The starting design is a 65-residue minibinder made of two helices joined by a proline-rich loop. It lies along the helices of its target, a WXG100 family type VII secretion target from a Pseudonocardiales bacterium.

Target sequence: MRFPGSEQEGPMPQVVSGDDVDEIARHVEFEVRTLHHAHDVLRRQADGLQWSGHARHTYGQRLGAQLHNLLTAADQLSDVATRLRTTASEARDERRRLDRLEQDVMDKLRASHDPVGFLAKRGLTELPPRWDTAWTDVHHRVFASG

Starting design: MSEKEIAIKALKKLVKFFIELPKILMPPPDEDEEEELEEFLEELEDDITVTKKEVMEALLKIIER

Computed backbone of the complex, before any changes:
């Protein structure tokens, strides 16, 4: 993956850890609950306020809007958490797929009398790290006729 | 600090801002405080908007990879 003098500006080729994404999802889910709880408590406190004298309809409306924003934020984060959970599952599946491709290649190289030469003939001077999406191309180059 | 830890820290900061903002509004300001409070609230609401955008973009980037 490394070329002399190159600085990668593109995407990271290694598939993310599903465990890491699930951890983020759990934190998002916790904050959704925190926002709902805070909304309920603060709404009750706001309902107990007296808006007399110079009570400001503008400030009361602004307070109501900010309390509503807690619910809107919670809804947006809840959707994000669901999508993170799906992404985590897909990442785990993809990591398992890439592990199988890597294992296939390693088994082929173990059977070869000249693994370095075998790879070089296919334009492979380095192998990618574990869970790098490039294992799909490596596997294709190793197992395609040609 | 990992990308995961950065996202979680920013999320917690954003949620804290959302929760604290209505608390600031609960006692209505007196006449002497109105202009200063309005300026502060506008700055705070701008900061929250920028922070929310950044947090949502970071979380969505993880989803899309």
């Amino acid at each position: 993956m490394r070329f002399p003098g190159s600085e990668q500006e593109g995407p990271m080729p290694q598939v993310v850890s599903g465990d890491d994404v699930d951890e983020i999802a759990r934190h998002v889910e916790f904050e959704v609950r925190t926002l709902h709880h805070a909304h309920d408590v603060l709404r009750r406190q706001a309902d107990g306020l007296q808006w007399s004298g110079h009570a400001r309809h503008t400030y009361g409306q602004r307070l109501g809007a900010q309390l509503h924003n807690l619910l809107t934020a919670a809804d947006q984060l809840s959707d994000v958490a669901t999508r993170l959970r799906t992404t985590a599952s897909e990442a785990r599946d993809e990591r398992r797929r890439l592990d199988r491709l890597e294992q296939d290649v390693m088994d082929k190289l173990r059977a070869s009398h000249d693994p370095v030469g075998f790879l070089a003939k296919r334009g492979l001077t380095e192998l990618p790290p574990r869970w790098d999406t490039a294992w799909t191309d490596v596997h294709h180059r190793v197992f395609a006729s040609g | 600090m990992s990308e995961k830890e950065i996202a979680i820290k920013a999320l917690k900061k954003l949620v804290k801002f959302f929760i604290e903002l209505p608390k600031i509004l609960m006692p209505p300001p007196d006449e002497d405080e109105e202009e200063e409070l309005e300026e502060f609230l506008e700055e705070l609401e701008d900061d929250i908007t920028v922070t929310k955008k950044e947090v949502m973009e970071a979380l969505l980037k993880i989803i899309e990879r």

Every structure and binding outcome here comes from computation rather than experiment. Each mutant is made from, and compared with, the incumbent, meaning the best design so far. Mutations are always in the binder.

## Mutant 1

Does Leu60Phe weaken the interaction with the target?

Prediction: No, the interaction is essentially unaffected. Leu60, on the binder's second helix, only grazes target Arg83, and phenylalanine does the same. The position seems too peripheral for a larger side chain to matter. The starting design remains the incumbent.

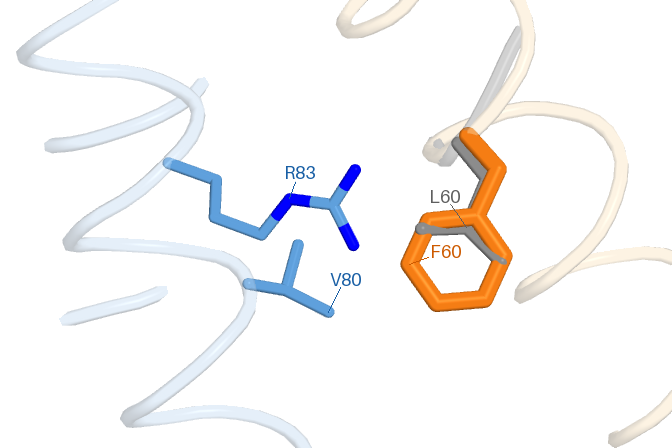
Leu60Phe near target Val80 and Arg83, with the old side chain gray, the new one orange and target residues blue. Here and below, any dashes link polar atoms that lie close in one sampled model; some don't hold up in repeat predictions, and the text doesn't count them.

## Mutant 2

If Ile19Tyr/Met26Ile/Glu38Tyr/Ile63Glu were the only difference from the incumbent, would binding remain the same?

Prediction: No, it would fall sharply. In the incumbent, Ile19 rests on target Ala38, loop residue Met26 on target Leu42, Gln45, Ala46 and Leu63, and Ile63 on target Arg83 and Leu84. Binder Glu38 hydrogen-bonds to target Tyr59. The mutant cannot be placed reliably on the target. A charge beside target Leu84 may be costly, but no mutation can be singled out.

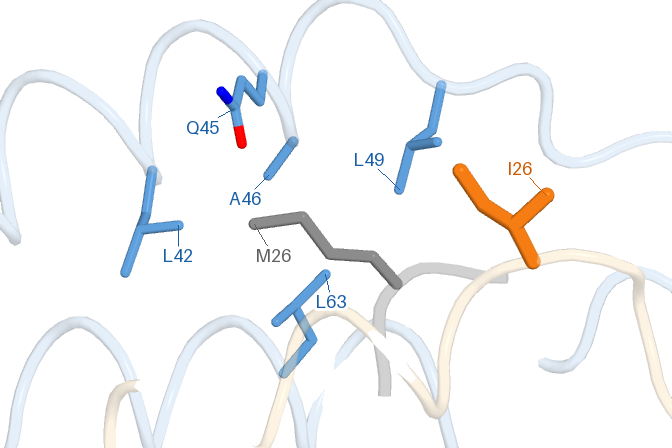
Met26Ile, laid onto the earlier design's pose, with target Leu42, Gln45, Ala46, Leu49 and Leu63.

## Mutant 3

If you tried Lys4Tyr/Ile8Gln/Lys23Trp/Leu59Tyr, what outcome for binding would you anticipate?

Prediction: A steep decline, with no dependable binding mode. On the first helix, Lys4 forms salt bridges with target Asp20 and Glu23, Ile8 contacts target Ile24 and His27, and Lys23 leans on target Leu42. On the second, Leu59 meets target Val80. Losing the salt bridges and bringing polar groups onto hydrophobic surface could both contribute.

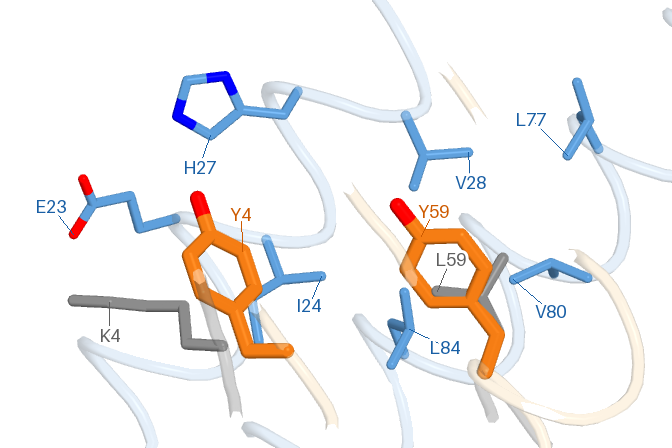
Lys4Tyr and Leu59Tyr with target Glu23, Ile24, His27, Val28, Leu77, Val80 and Leu84.

## Mutant 4

Should Ile8Asn/Glu45Trp/Lys52His/Ile63Ser be avoided?

Prediction: Yes, binding drops heavily, and the mutant's position on the target is uncertain. Small polar residues replace the isoleucines that cover target Ile24 and Leu84. Tryptophan cannot reproduce Glu45's salt bridge to target Arg62, and histidine may be too short for Lys52's hydrogen bond to target Gln76. Any of these might be responsible.

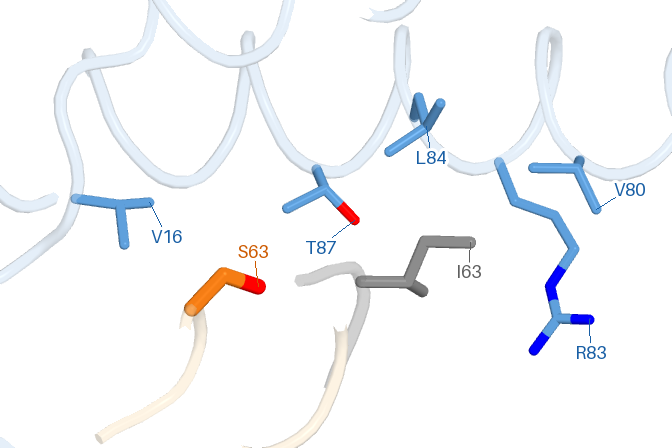
Ile63Ser, laid onto the earlier design's pose, with target Val16, Val80, Arg83, Leu84 and Thr87.

## Mutant 5

Claim: the Leu11Asn mutant and the incumbent bind the target about equally. True or false?

Prediction: False; the mutant binds far worse. Leu11, on the first helix, nestles among target His27, Val28, Glu31 and Leu77, and this mutation alone leaves no credible pose. Asparagine is close to leucine in size, so polarity is the likely problem: burying an amide costs it the hydrogen bonds it would make with water.

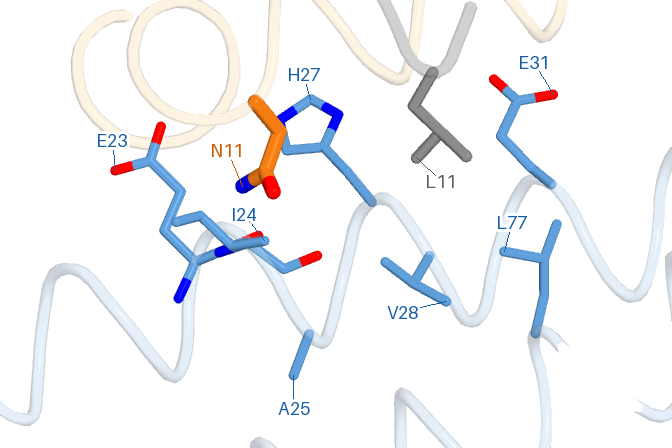
Leu11Asn, laid onto the earlier design's pose, with target His27, Val28, Glu31 and Leu77.

## Mutant 6

Is Pro28Ala/Pro29Asp/Glu42Ser/Glu54Lys best labelled beneficial, detrimental or neutral?

Prediction: Detrimental. The binder's loop prolines, Pro28 and Pro29, sit against target Trp51 and Tyr59 respectively, and neither replacement keeps a steady contact. On the second helix, position 42 just brushes target Arg62 before and after, while position 54 makes no lasting contact. Elsewhere, binder Ile62 gains target Ile24, but Leu11 loses target His27 and Arg65 loses target Val16. The loop mutations are plausible culprits, though not isolated here.

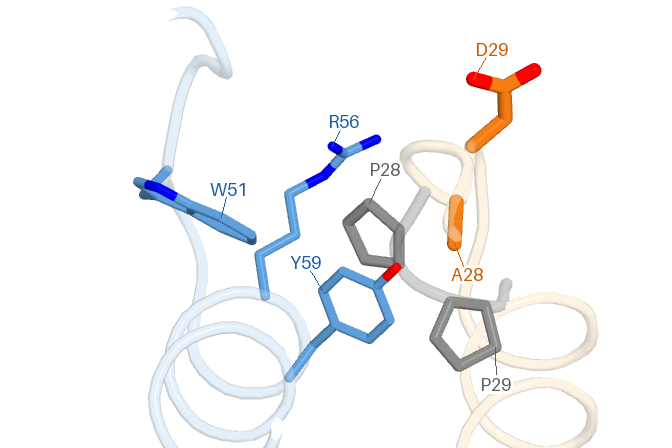
Pro28Ala and Pro29Asp with target Trp51, Arg56 and Tyr59.

## Mutant 7

Does Leu59Phe weaken the interaction with the target?

Prediction: No, the interaction tightens. Leucine at this second-helix position reaches only target Val80, whereas phenylalanine also reaches target Ile24 and Val28. The ring probably fills a hydrophobic hollow between target helices that leucine leaves partly empty. Binder Ile19 also gains target Leu35 and Ile62 gains target Ile24, while Ile63 gives up target Arg83. This mutant becomes the incumbent, and Phe59 is carried forward.

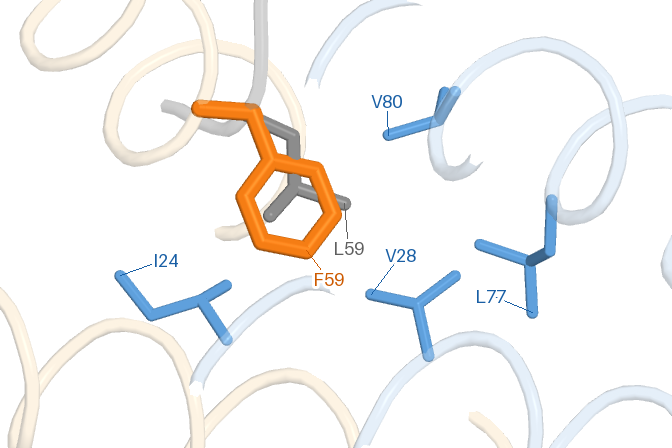
Leu59Phe with target Ile24, Val28, Leu77 and Val80.

## Mutant 8

If Met26Leu were the only difference from the incumbent, would binding remain the same?

Prediction: No, it would decrease. From the binder's loop, Met26 now touches target Leu42, Ala46, Leu49 and Leu63. Leucine keeps the others but loses Leu42. In this setting, the shorter, branched side chain may span the hydrophobic patch less well than flexible methionine.

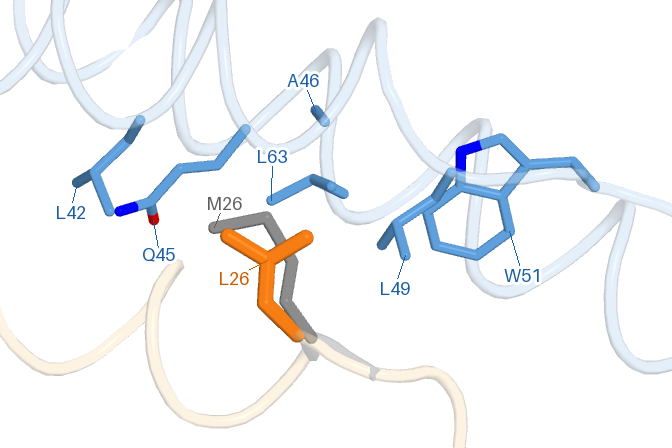
Met26Leu with target Leu42, Ala46, Leu49, Trp51 and Leu63.

## Mutant 9

What outcome for binding would you anticipate from Glu64Asn?

Prediction: A decline. Position 64, at the end of the binder's second helix, has no steady contact with the target as either glutamate or asparagine. The contacts do not explain this result.

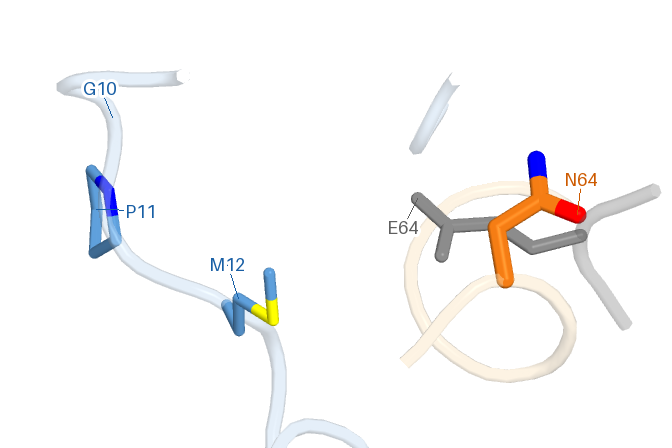
Glu64Asn with target Gly10, Pro11 and Met12.

## Mutant 10

Should Ile19Val/Pro28Phe/Pro29Tyr/Leu41Trp be avoided?

Prediction: Yes, binding drops a long way. Ile19 lies against target Leu35 and Ala38, but the smaller valine only skims target Thr34 and Ala38. Phe28 loses proline's contacts with target Leu49 and Arg56, while Tyr29 stays on target Tyr59. Trp41 engages target Tyr59, Arg62 and Gln66, where leucine merely grazed Arg62.

The binder also shifts, losing the salt bridge from Lys4 to target Asp20 and the contact from Leu11 to target His27. Extra packing at one spot apparently cannot make up for a disturbed overall fit.

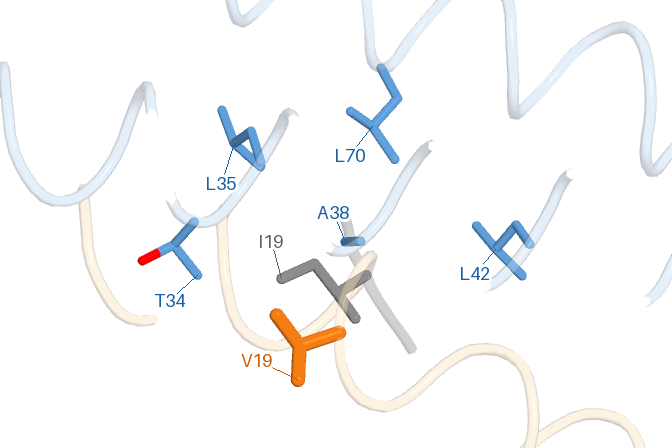
Ile19Val with target Thr34, Leu35, Ala38, Leu42 and Leu70.

## Mutant 11

Claim: the Pro29Asn mutant and the incumbent bind about equally. True or false?

Prediction: False; the mutant binds much worse. Pro29 packs against target Tyr59, and asparagine lets go of it. The effect spreads, as binder Pro22 loses target Gln66 and Leu67, and Lys4 no longer packs against target Asp20. Proline may both offer a nonpolar ring to the tyrosine and stiffen the loop that positions the helices.

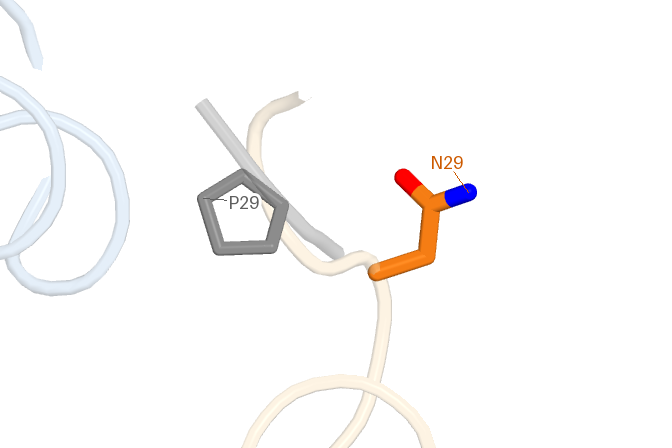
Pro29Asn, with the old binder laid onto the new pose and no target residue close enough to be drawn.

## Mutant 12

Choose one label for Leu14Tyr: beneficial, detrimental or neutral.

Prediction: Neutral. Leu14, on the first helix, has no stable contact, while tyrosine reaches target Leu77. Binder Phe18 gains target Leu35, Pro28 gains target Tyr59, and the backbone of Leu25 hydrogen-bonds to that same tyrosine. However, Ile19 loses target Leu35 and Ala38, and Pro22 loses target Gln66. Gains and losses seem to cancel, and the incumbent stays.

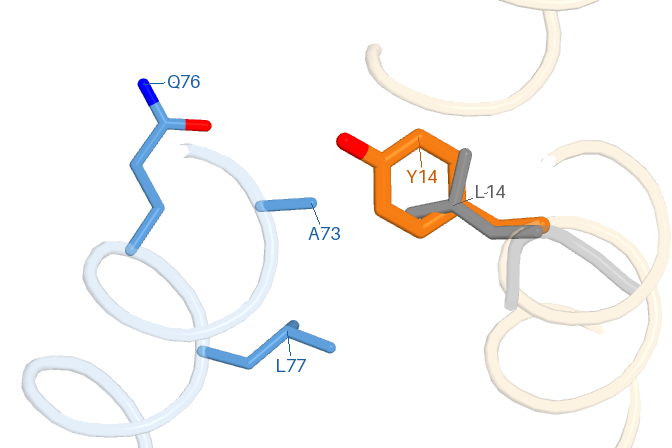
Leu14Tyr with target Ala73, Gln76 and Leu77.

## Mutant 13

Does Ile8Glu/Pro28Lys/Lys52Ser/Phe59Ile weaken the interaction?

Prediction: Yes, severely, and no reliable pose emerges. Charged residues replace Ile8, which contacts target His27, and Pro28, which contacts target Leu49 and Arg56. Lys52 has little to lose, only brushing target Gln76. Isoleucine at 59 may underfill the space among target Ile24, Val28 and Val80, but the individual effects cannot be separated.

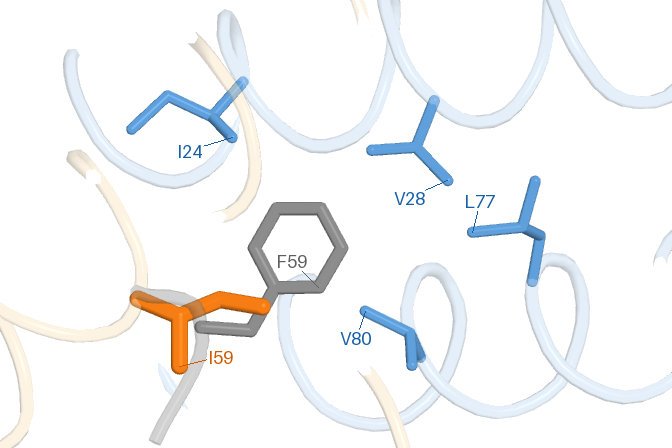
Phe59Ile with target Ile24, Val28, Leu77 and Val80.

## Mutant 14

If Pro28Arg were the only difference from the incumbent, would binding remain the same?

Prediction: No, it would decrease greatly. Arginine trades proline's contacts with target Leu49 and Arg56 for one with target Trp51. The binder moves, and Lys4 and Ile62 lose their packing against target Asp20 and Ile24 respectively. Since alanine, phenylalanine and lysine here also appear in mutants predicted to bind worse, losing proline's backbone constraint may matter more than gaining a charge.

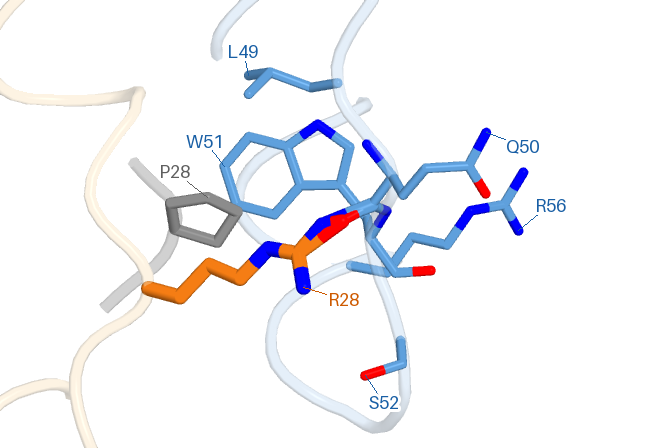
Pro28Arg with target Leu49, Gln50, Trp51, Ser52 and Arg56.

## Mutant 15

If you tried Leu14Tyr/Phe18Glu/Met26Leu/Arg65Ser, what outcome for binding would you anticipate?

Prediction: An improvement. Tyr14 lightly touches target Ala73 and Leu77, where leucine had no steady partner. Phe18 packs against target Ala73, whereas Glu18 only skims target Leu35, Asn69, Leu70 and Ala73. Leu26 keeps all of methionine's partners, this time including target Leu42. At the binder's tip, Ser65 grazes target Val16, while Arg65 had no lasting contact. Binder Pro22 gains target Leu70, and Ile62 loses target Ile24.

Alone, Leu14Tyr is predicted to be neutral and Met26Leu harmful, so the gain may come from the other mutations or from the combination. The contacts do not settle which. All four are carried into the new incumbent.

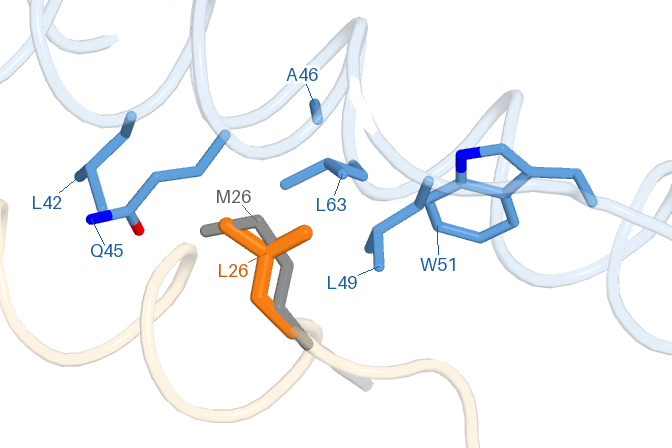
Met26Leu with target Leu42, Ala46, Leu49, Trp51 and Leu63.

## Mutant 16

Should Pro28Ala/Glu45Tyr/Phe59Glu/Ile63Leu be avoided?

Prediction: Yes, binding drops drastically, with no trustworthy placement on the target. In the incumbent, Pro28 contacts target Trp51, Glu45 pairs with target Arg62, and Ile63 rests on target Arg83 and Leu84. Phe59 sits among target Ile24, Val28, Val80 and Leu84. Burying glutamate there is probably very costly, although losing the proline and the salt bridge could also contribute.

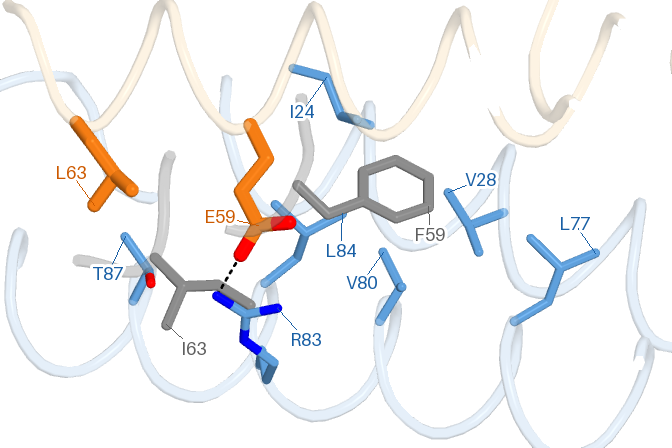
Phe59Glu and Ile63Leu with target Ile24, Val28, Leu77, Val80, Arg83, Leu84 and Thr87.

## What this target wants

The best design is mutant 15, which differs from the start by Leu14Tyr/Phe18Glu/Met26Leu/Leu59Phe/Arg65Ser. It is predicted to bind far better than the starting design, with a confidently modelled interface.

Final design: MSEKEIAIKALKKYVKFEIELPKILLPPPDEDEEEELEEFLEELEDDITVTKKEVMEAFLKIIES

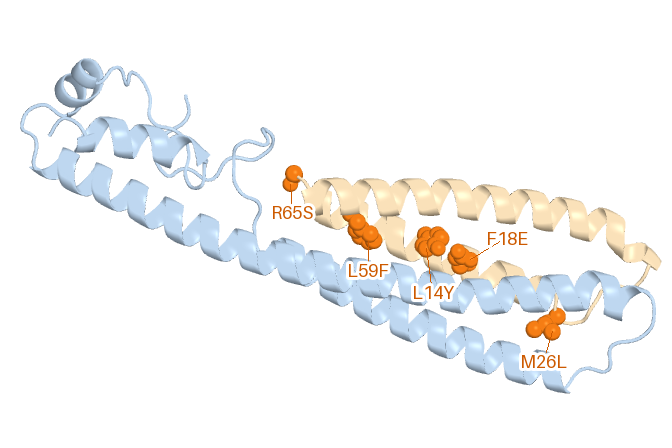
The whole final complex, with the target pale blue, the binder pale orange and side chains that differ from the start as orange spheres.

The predictions favor a hydrophobic face running along the target's helices. Single mutations most clearly support binder Leu11, against target Val28 and Leu77, and Phe59, among target Ile24, Val28, Val80 and Leu84. Binder Ile8, Val15, Ile19, Pro22, Leu25, Ile62 and Ile63 extend that face, though none is tested alone.

In the loop, the predictions favor prolines at 28 and 29, against target Trp51 and Tyr59. Position 26 suits a nonpolar side chain that reaches target Leu42, Ala46, Leu49 and Leu63, with the choice of methionine or leucine apparently depending on the rest of the binder.

Around the edges, the model has complementary polar pairs: binder Lys4 with target Asp20 and Glu23, Glu38 and Glu45 with target Arg62, and Lys52 with target Gln76. Their individual worth is untested. Binder positions 14 and 60 tolerate aromatic rings without a predicted gain.

The predictions argue against polar or charged residues at binder positions 11 and probably 59, against replacing either Pro28 or Pro29, and against assuming that a residue without target contacts, such as Glu64, is free to change.